Student: The target is a YtkA-like domain-containing protein from a Nitrospirota bacterium: MVRGSELKWLFALVPLFLVLSCAEGGDVMPDCFPDKGSCIKQMGEGRVIFEISPRPVRTMEDLMFTMKLEGMGSDPERILLDLSMPGMEMGENRIILERKNGGFYEGKGIIVRCPSGRRLWRATFWVPGAGETEFLFEVDREK

The starting binder is a nanobody: QVQLVESGGGLVQPGRSLRLSCAASGYDSLIIEMAWYRQAPGKQRELVASIVLDVITYYADSVKGRFTISRDNGKNTVYLQMNSLKPEDTAVYYCNVGSRKYWGQGTQVTVSS

Predicted complex (target, then binder):
């Protein structure tokens, strides 16, 4: 009797992991507030400073997207910006930021209105030679 | 899982050319940035070139004007055309995606007179 129960212990040690896609709802929070100021993140040994103008930032308006690279080992001529919404299948919305003076980049674009009413956007930057980073922010609709 | 398969390395004389290639597989979508790094004996691995999509390129100063990074449009295959090779280019060359996250096994390039 005792030896039989010990064998059952060995089979009962296989854990069942809860494989839920709940990270989508809980992990997608704003980390950038472009109406209130610059958004800053570390990248390697340096940092990136992201801004959108004019403020307040609204959908369907002409916007300027700016990135300043500080303390970076990379000084590319151009940076790629991709605008997307978490959890949405959208067409590509890509903006090339052109270098203006050492470490300062800008490009024009529009944040489109989402038919679903969602306001959360993701800006993903690819900095050639340094990697990628992203910012999550909300955008109010135009009036 | 992303898997990287490199080819094109070898032994060549100074002034000659080689073309490296790297095919990435095990991915869901187009990889936006792909890169080549190299590591010479006793040195740290250094970025050689990178490409964002098929249009935005970056080159280390030591290779600018001699090396060309490219990729097939809409595909996850990256190339490095290496012209006017010098002994200083001797290294193991690595394909990279994911900002140093995924690496190939490396391919040896030896430039020797």
């Amino acid at each position: 009797m005792v030896r039989g129960s010990e064998l059952k212990w060995l089979f009962a040690l296989v854990p069942l992991f809860l494989v839920l896609s709940c990270a989508e709802g809980g992990d997608v929070m704003p980390d950038c507030f472009p109406d209130k100021g610059s958004c800053i993140k570390q990248m390697g040994e340096g940092r990136v400073i992201f801004e959108i103008s004019p403020r307040p930032v609204r959908t369907m308006e002409d916007l300027m997207f700016t990135m300043k690279l500080e303390g970076m080992g990379s000084d590319p001529e151009r940076i790629l910006l991709d605008l997307s919404m978490p959890g949405m299948e959208m067409g590509e919305n890509r903006i090339i930021l052109e270098r203006k003076n050492g470490g300062f980049y800008e490009g024009k674009g529009i944040i489109v209105r989402c038919p679903s009413g969602r306001r959360l956007w993701r800006a993903t930057f690819w900095v050639p030679g340094a990697g990628e980073t992203e910012f999550l922010f909300e955008v109010d609709r135009e009036k | 899982q992303v898997q990287l398969v490199e080819s094109g390395g070898g032994l060549v004389q100074p002034g000659r050319s080689l073309r490296l290639s790297c095919a990435a597989s095990g991915y869901d979508s187009l990889i936006i940035e792909m890169a080549w790094y190299r590591q010479a004996p006793g040195k740290q691995r250094e970025l050689v070139a990178s490409i964002v999509l098929d249009v935005i390129t970056y080159y280390a100063d030591s290779v600018k004007g001699r090396f060309t990074i490219s990729r097939d449009n809409g595909k996850n295959t990256v190339y490095l055309q290496m012209n006017s090779l010098k002994p200083e280019d001797t290294a193991v060359y690595y394909c990279n995606v994911g900002s140093r996250k995924y690496w190939g096994q490396g391919t040896q390039v030896t430039v020797s007179s």

How does it sit on the target?

Tutor: All structures and binding outcomes here are computed predictions, not laboratory measurements. Numbering runs sequentially along each chain, not by an antibody scheme.

The binder leans mostly on CDR2. Its V52, L53 and I56 gather around target L80, and its V55 backbone hydrogen-bonds to target R78. Binder L47, S50 and Y58 meet the target's P128–G129 loop, while I32 in CDR1 rests on target W126.

Student: Could I32Y, I56R and Y58R give the binder a tighter hold?

Tutor: Binder I32 touches target W126, I56 touches target R78 and L80, and Y58 covers target P128 and G129. No, the predicted hold is far looser. The variant has no reliable placement. Arginines near target R78 may be repelled, though no single change can be blamed.

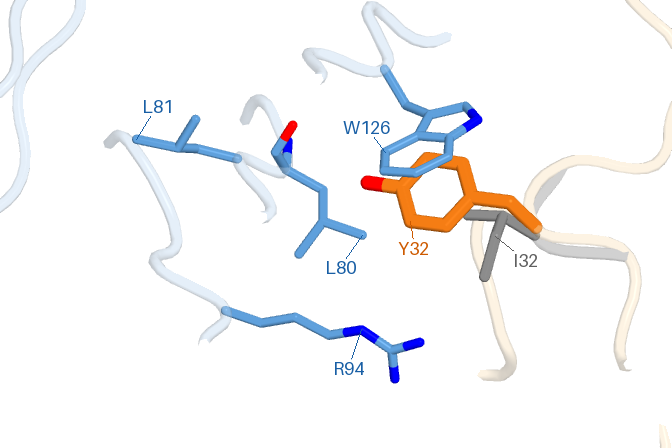
I32Y is overlaid on the parent's pose, with the old side chain gray, the new one orange, and target L80, R94 and W126 blue. In every panel, a dashed line is a polar contact in that particular model; the description keeps to bonds found in a majority of the models.

Student: In short, what is the expected effect of S50Q, Y58Q and S99K?

Tutor: Binder S50 hydrogen-bonds to the target's G129 backbone, Y58 lies on the same loop, and S99 in CDR3 grazes target G131 and E132. These changes are expected to diminish binding greatly. No clear pose emerges; perhaps glutamine is too long to replace serine against the loop.

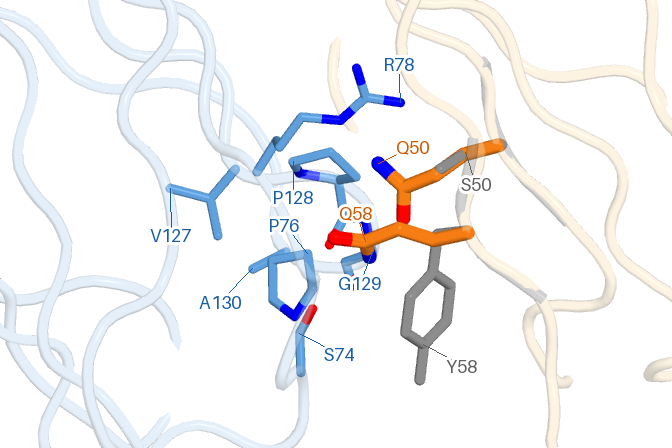
Y58Q and S50Q are overlaid on the parent's pose near target P128, G129 and A130.

Student: Can I order E33V without worrying about losing binding?

Tutor: Binder E33, in CDR1, brushes target W126 through G129, plus G131. No, predicted binding drops. The pose becomes uncertain, so contacts cannot explain it, but the loop's backbone may prefer a polar neighbor.

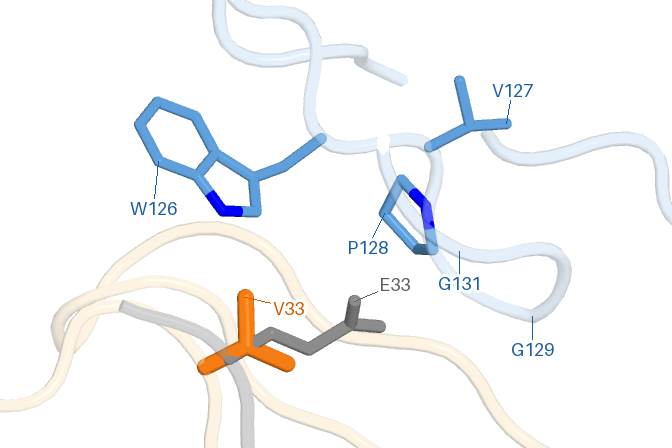
E33V is shown beside target W126, P128 and G129.

Student: Do I32M, I56F and Y58V leave binding better or worse than the parent sequence?

Tutor: These binder positions cover target W126, the R78 and L80 patch, and the P128 loop, respectively. Far worse, by prediction, with no dependable pose. All the replacements are hydrophobic, which suggests that shape matters as well as greasiness.

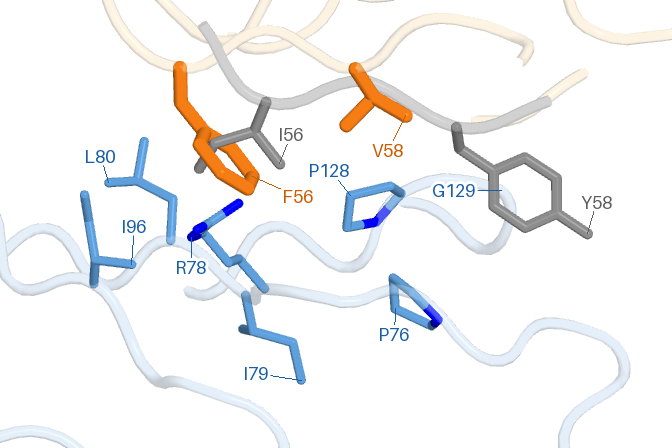
I56F and Y58V are shown with target R78, L80 and P128.

Student: Do S50G, L53F and I56M help or hurt?

Tutor: Binder S50 bonds to target G129, L53 lies against target L80 and R94, and I56 against target R78 and L80. They hurt predicted binding badly. The placement is unresolved; losing serine's hydroxyl or crowding target L80 could be responsible.

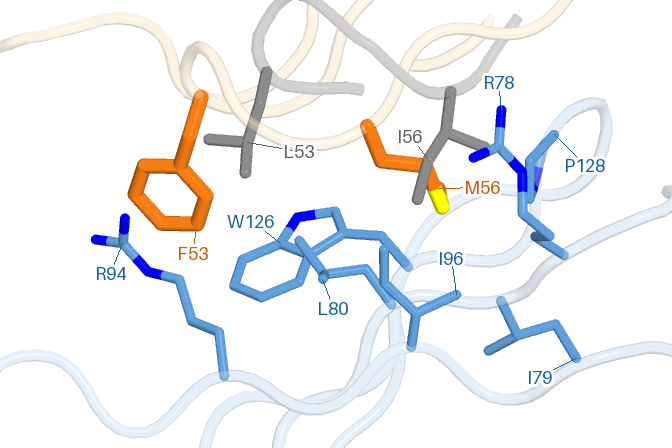
I56M and L53F are shown with target R78, L80 and R94.

Student: Could E33W, I56D and Y58D tighten the hold?

Tutor: Binder E33 skims the target's P128 loop, Y58 rests on it, and I56 meets target R78 and L80. No, the modelled hold is much looser. No convincing complex forms, possibly because aspartates are costly to bury against leucine and proline.

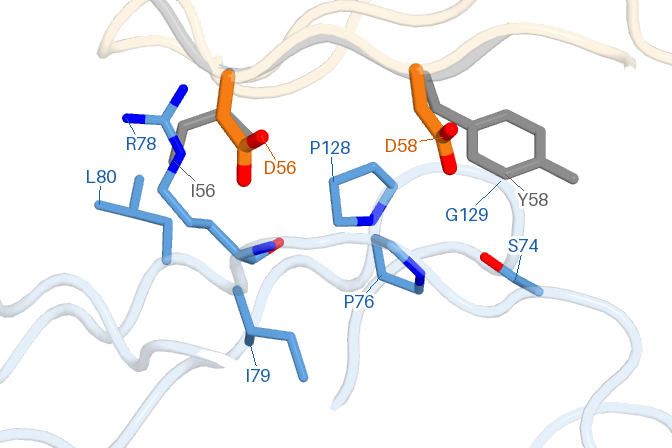
Y58D and I56D are overlaid on the parent's pose near target R78, L80 and P128.

Student: What effect should I expect from V52I?

Tutor: Binder V52 nestles among target L80, W126 and P128. The change is expected to enhance binding, and it enters the parent sequence. Isoleucine keeps the same partners, so its extra carbon probably fills this hydrophobic patch more fully.

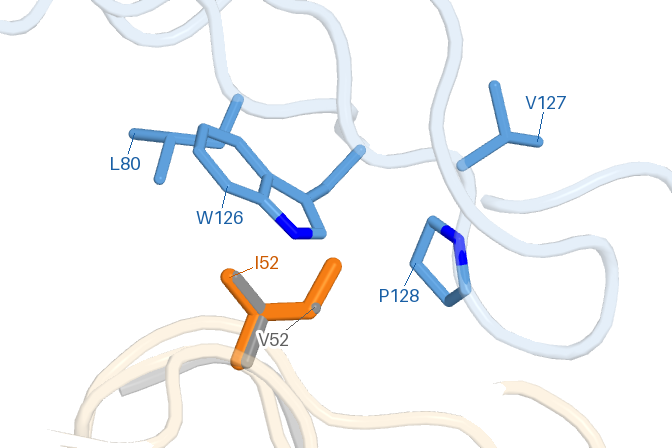
V52I is shown among target L80, W126 and P128.

Student: Can I order E33T, L53Y and Y58L without risking binding?

Tutor: In this parent, binder E33 hydrogen-bonds to the target's G129 backbone, L53 touches target L80 and R94, and Y58 touches target S74, P76 and P128. No, binding is predicted to drop. Binder Y53 keeps its partners, but T33 only grazes target W126, and L58 retains just target P128. The lost bond and reduced packing may both contribute.

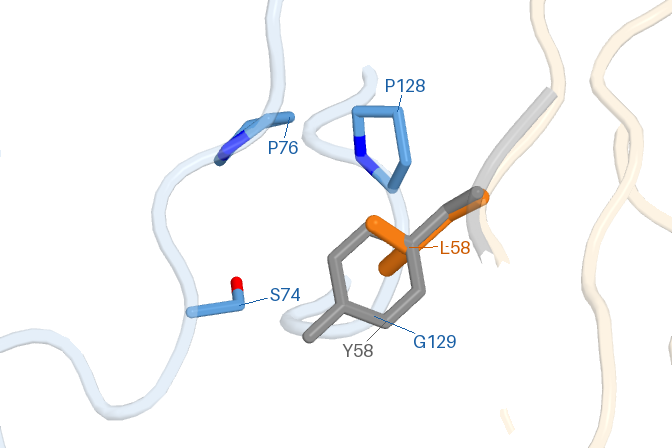
Y58L is shown with target S74, P76, P128 and G129.

Student: Is binding better or worse with V55D, I56L and Y59T?

Tutor: Binder V55 bonds through its backbone to target R78, I56 contacts target R78, L80 and I96, and Y59 has no consistent partner. Better, as modelled, and all three join the parent sequence. Binder D55 keeps the backbone bond and adds a salt bridge to target R78, L56 additionally reaches target I79, and T59 stays unengaged. Charge pairing is a plausible reason, although this step does not isolate it.

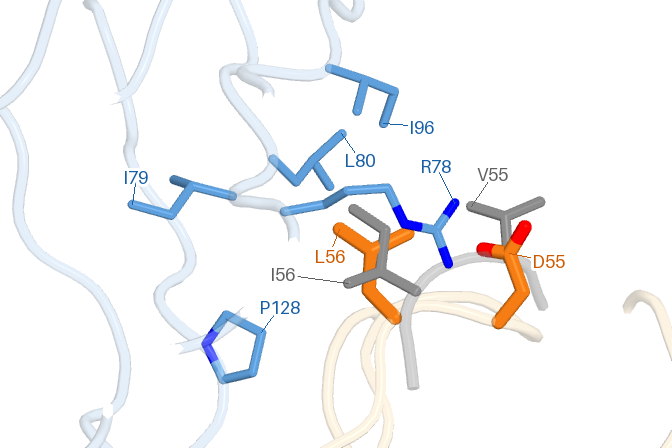
I56L and V55D are shown with target R78, I79, L80 and I96.

Student: Do I52V, D55G and L56A help or hurt?

Tutor: Binder I52 sits in the hydrophobic patch, D55 pairs with target R78, and L56 spans target R78 through L80 and I96. They hurt severely in the prediction, leaving no trustworthy pose. Trimming all three probably sacrifices both packing and charge pairing.

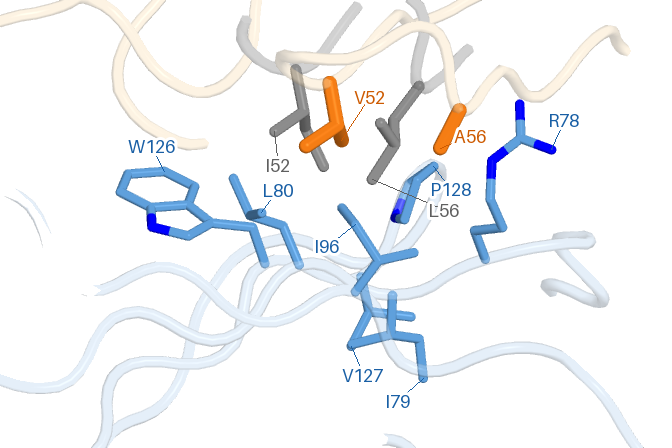
I52V and L56A are shown with target R78, L80 and W126.

Student: Could I32W, S50T and L53F give a tighter hold?

Tutor: Binder I32 leans on target W126, S50 now only brushes target P128 and G129, and L53 meets target L80 and R94. No, the computed hold is far looser. The binder finds no settled position, perhaps because every replacement adds bulk.

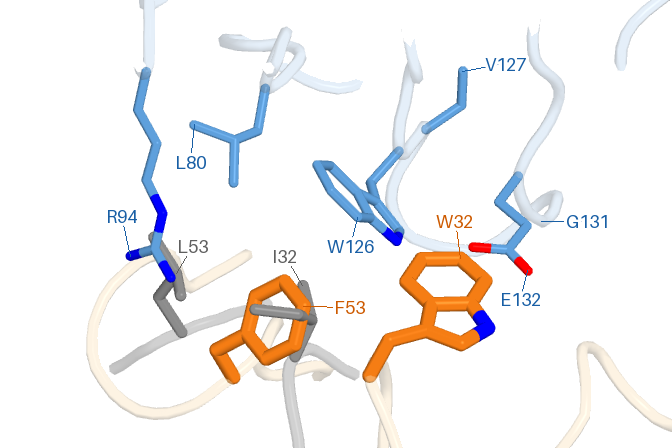
L53F and I32W are shown with target L80, R94 and W126.

Student: What is the expected effect of I32W alone?

Tutor: This replaces only the isoleucine against target W126. It is expected to diminish binding sharply. There is no reliable pose to inspect, but tryptophan may simply be too large here.

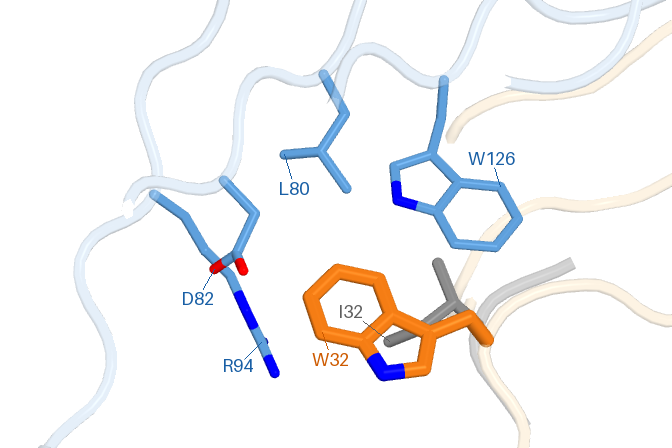
I32W is shown near target L80, D82, R94 and W126.

Student: Can I order Y58G without losing binding?

Tutor: Binder Y58 lies over target P128 and G129. No, predicted binding falls steeply. Glycine makes only glancing contact with them, so the loss probably reflects the missing ring against proline.

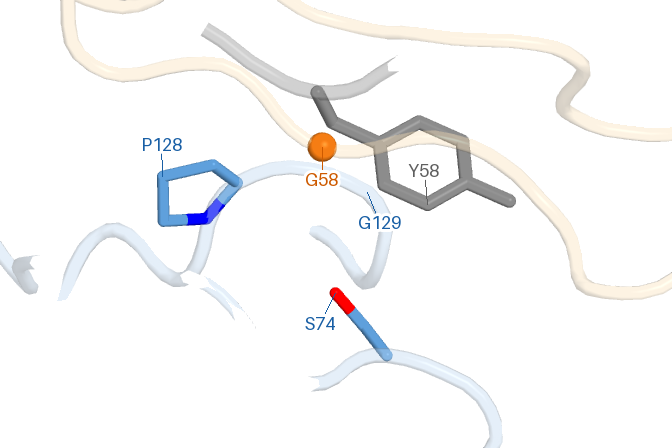
Y58G is shown with target S74, P128 and G129.

Student: Do I52V, D54S and D55V leave binding better or worse?

Tutor: Binder I52 contacts target L80, W126 and P128, D54 has no regular partner, and D55 pairs with target R78. Much worse, by prediction. Binder V52 keeps those neighbors and S54 stays free, while V55 retains the backbone bond without the salt bridge. That loss and the smaller side chain at 52 are likely contributors.

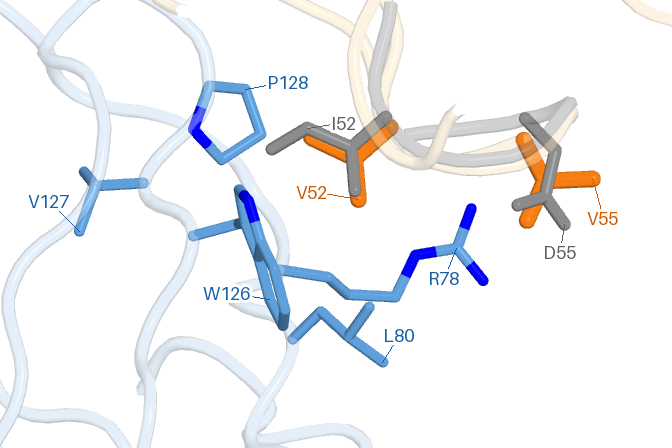
I52V and D55V are shown with target R78, L80 and W126.

Student: Do L30R, I52V and Y58G help or hurt?

Tutor: Binder L30, in CDR1, makes no lasting contact, I52 occupies the hydrophobic patch, and Y58 covers target P128 and G129. They help predicted binding, and all enter the parent sequence.

Binder R30 remains unengaged, V52 keeps its partners, and G58 skims target S74, P128 and G129. Elsewhere, the binder's T59 backbone bonds to target S74, its D61 backbone bonds to that of target G73, and its L47 reaches target A130. Meanwhile, binder L53 loses target R94, and L56 loses target I79 and I96.

The combination may let the binder settle closer to the target's G73–S74 loop. Since Y58G alone is predicted to hurt, context seems decisive, but the contacts do not explain what R30 contributes.

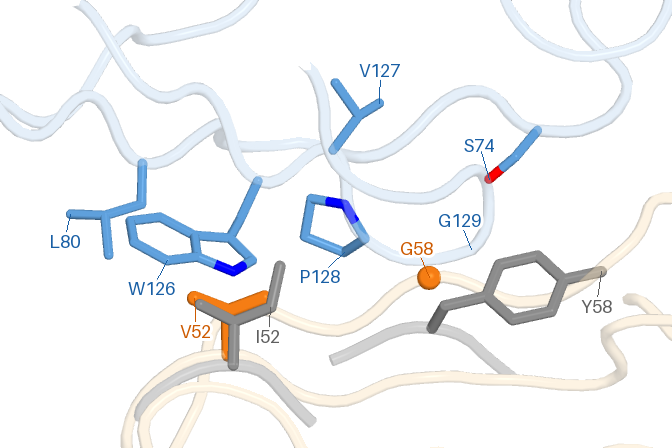
I52V and Y58G are shown with target S74, L80, W126 and P128.

Student: Which design is best overall?

Tutor: The one carrying L30R, V55D, I56L, Y58G and Y59T, with position 52 back to valine. It has a confidently modelled interface and far better predicted binding than the start: QVQLVESGGGLVQPGRSLRLSCAASGYDSRIIEMAWYRQAPGKQRELVASIVLDDLTGTADSVKGRFTISRDNGKNTVYLQMNSLKPEDTAVYYCNVGSRKYWGQGTQVTVSS

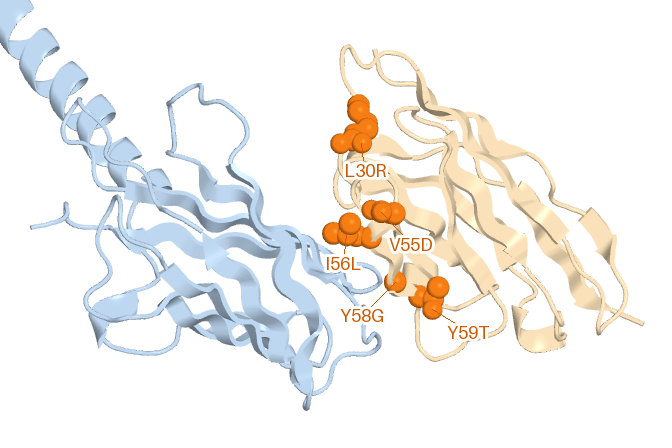
The final complex shows the target in pale blue, the binder in pale orange, and side chains that differ from the start as orange spheres.

Student: What does this target want from a binder?

Tutor: The predictions favor medium-sized aliphatic side chains at binder positions 32, 52, 53 and 56, covering target L80, W126 and P128, and aspartate at 55 beside target R78. Around that core, small serines at binder 50 and 99 hydrogen-bond to target G129 and E132, binder L47 rests on target G129 and A130, and the backbone at binder 59 and 61 holds target S74 and G73. They also favor keeping binder E33 against target W126, despite the like charge of target E132 nearby.

They argue against tryptophan at binder 32 and valine at 33. Charge at 56, aromatics at 53 and removal of D55 also look unfavorable, though only in combinations. At binder 58 they favor tyrosine, except in the final combination, where glycine comes with new backbone contacts nearby.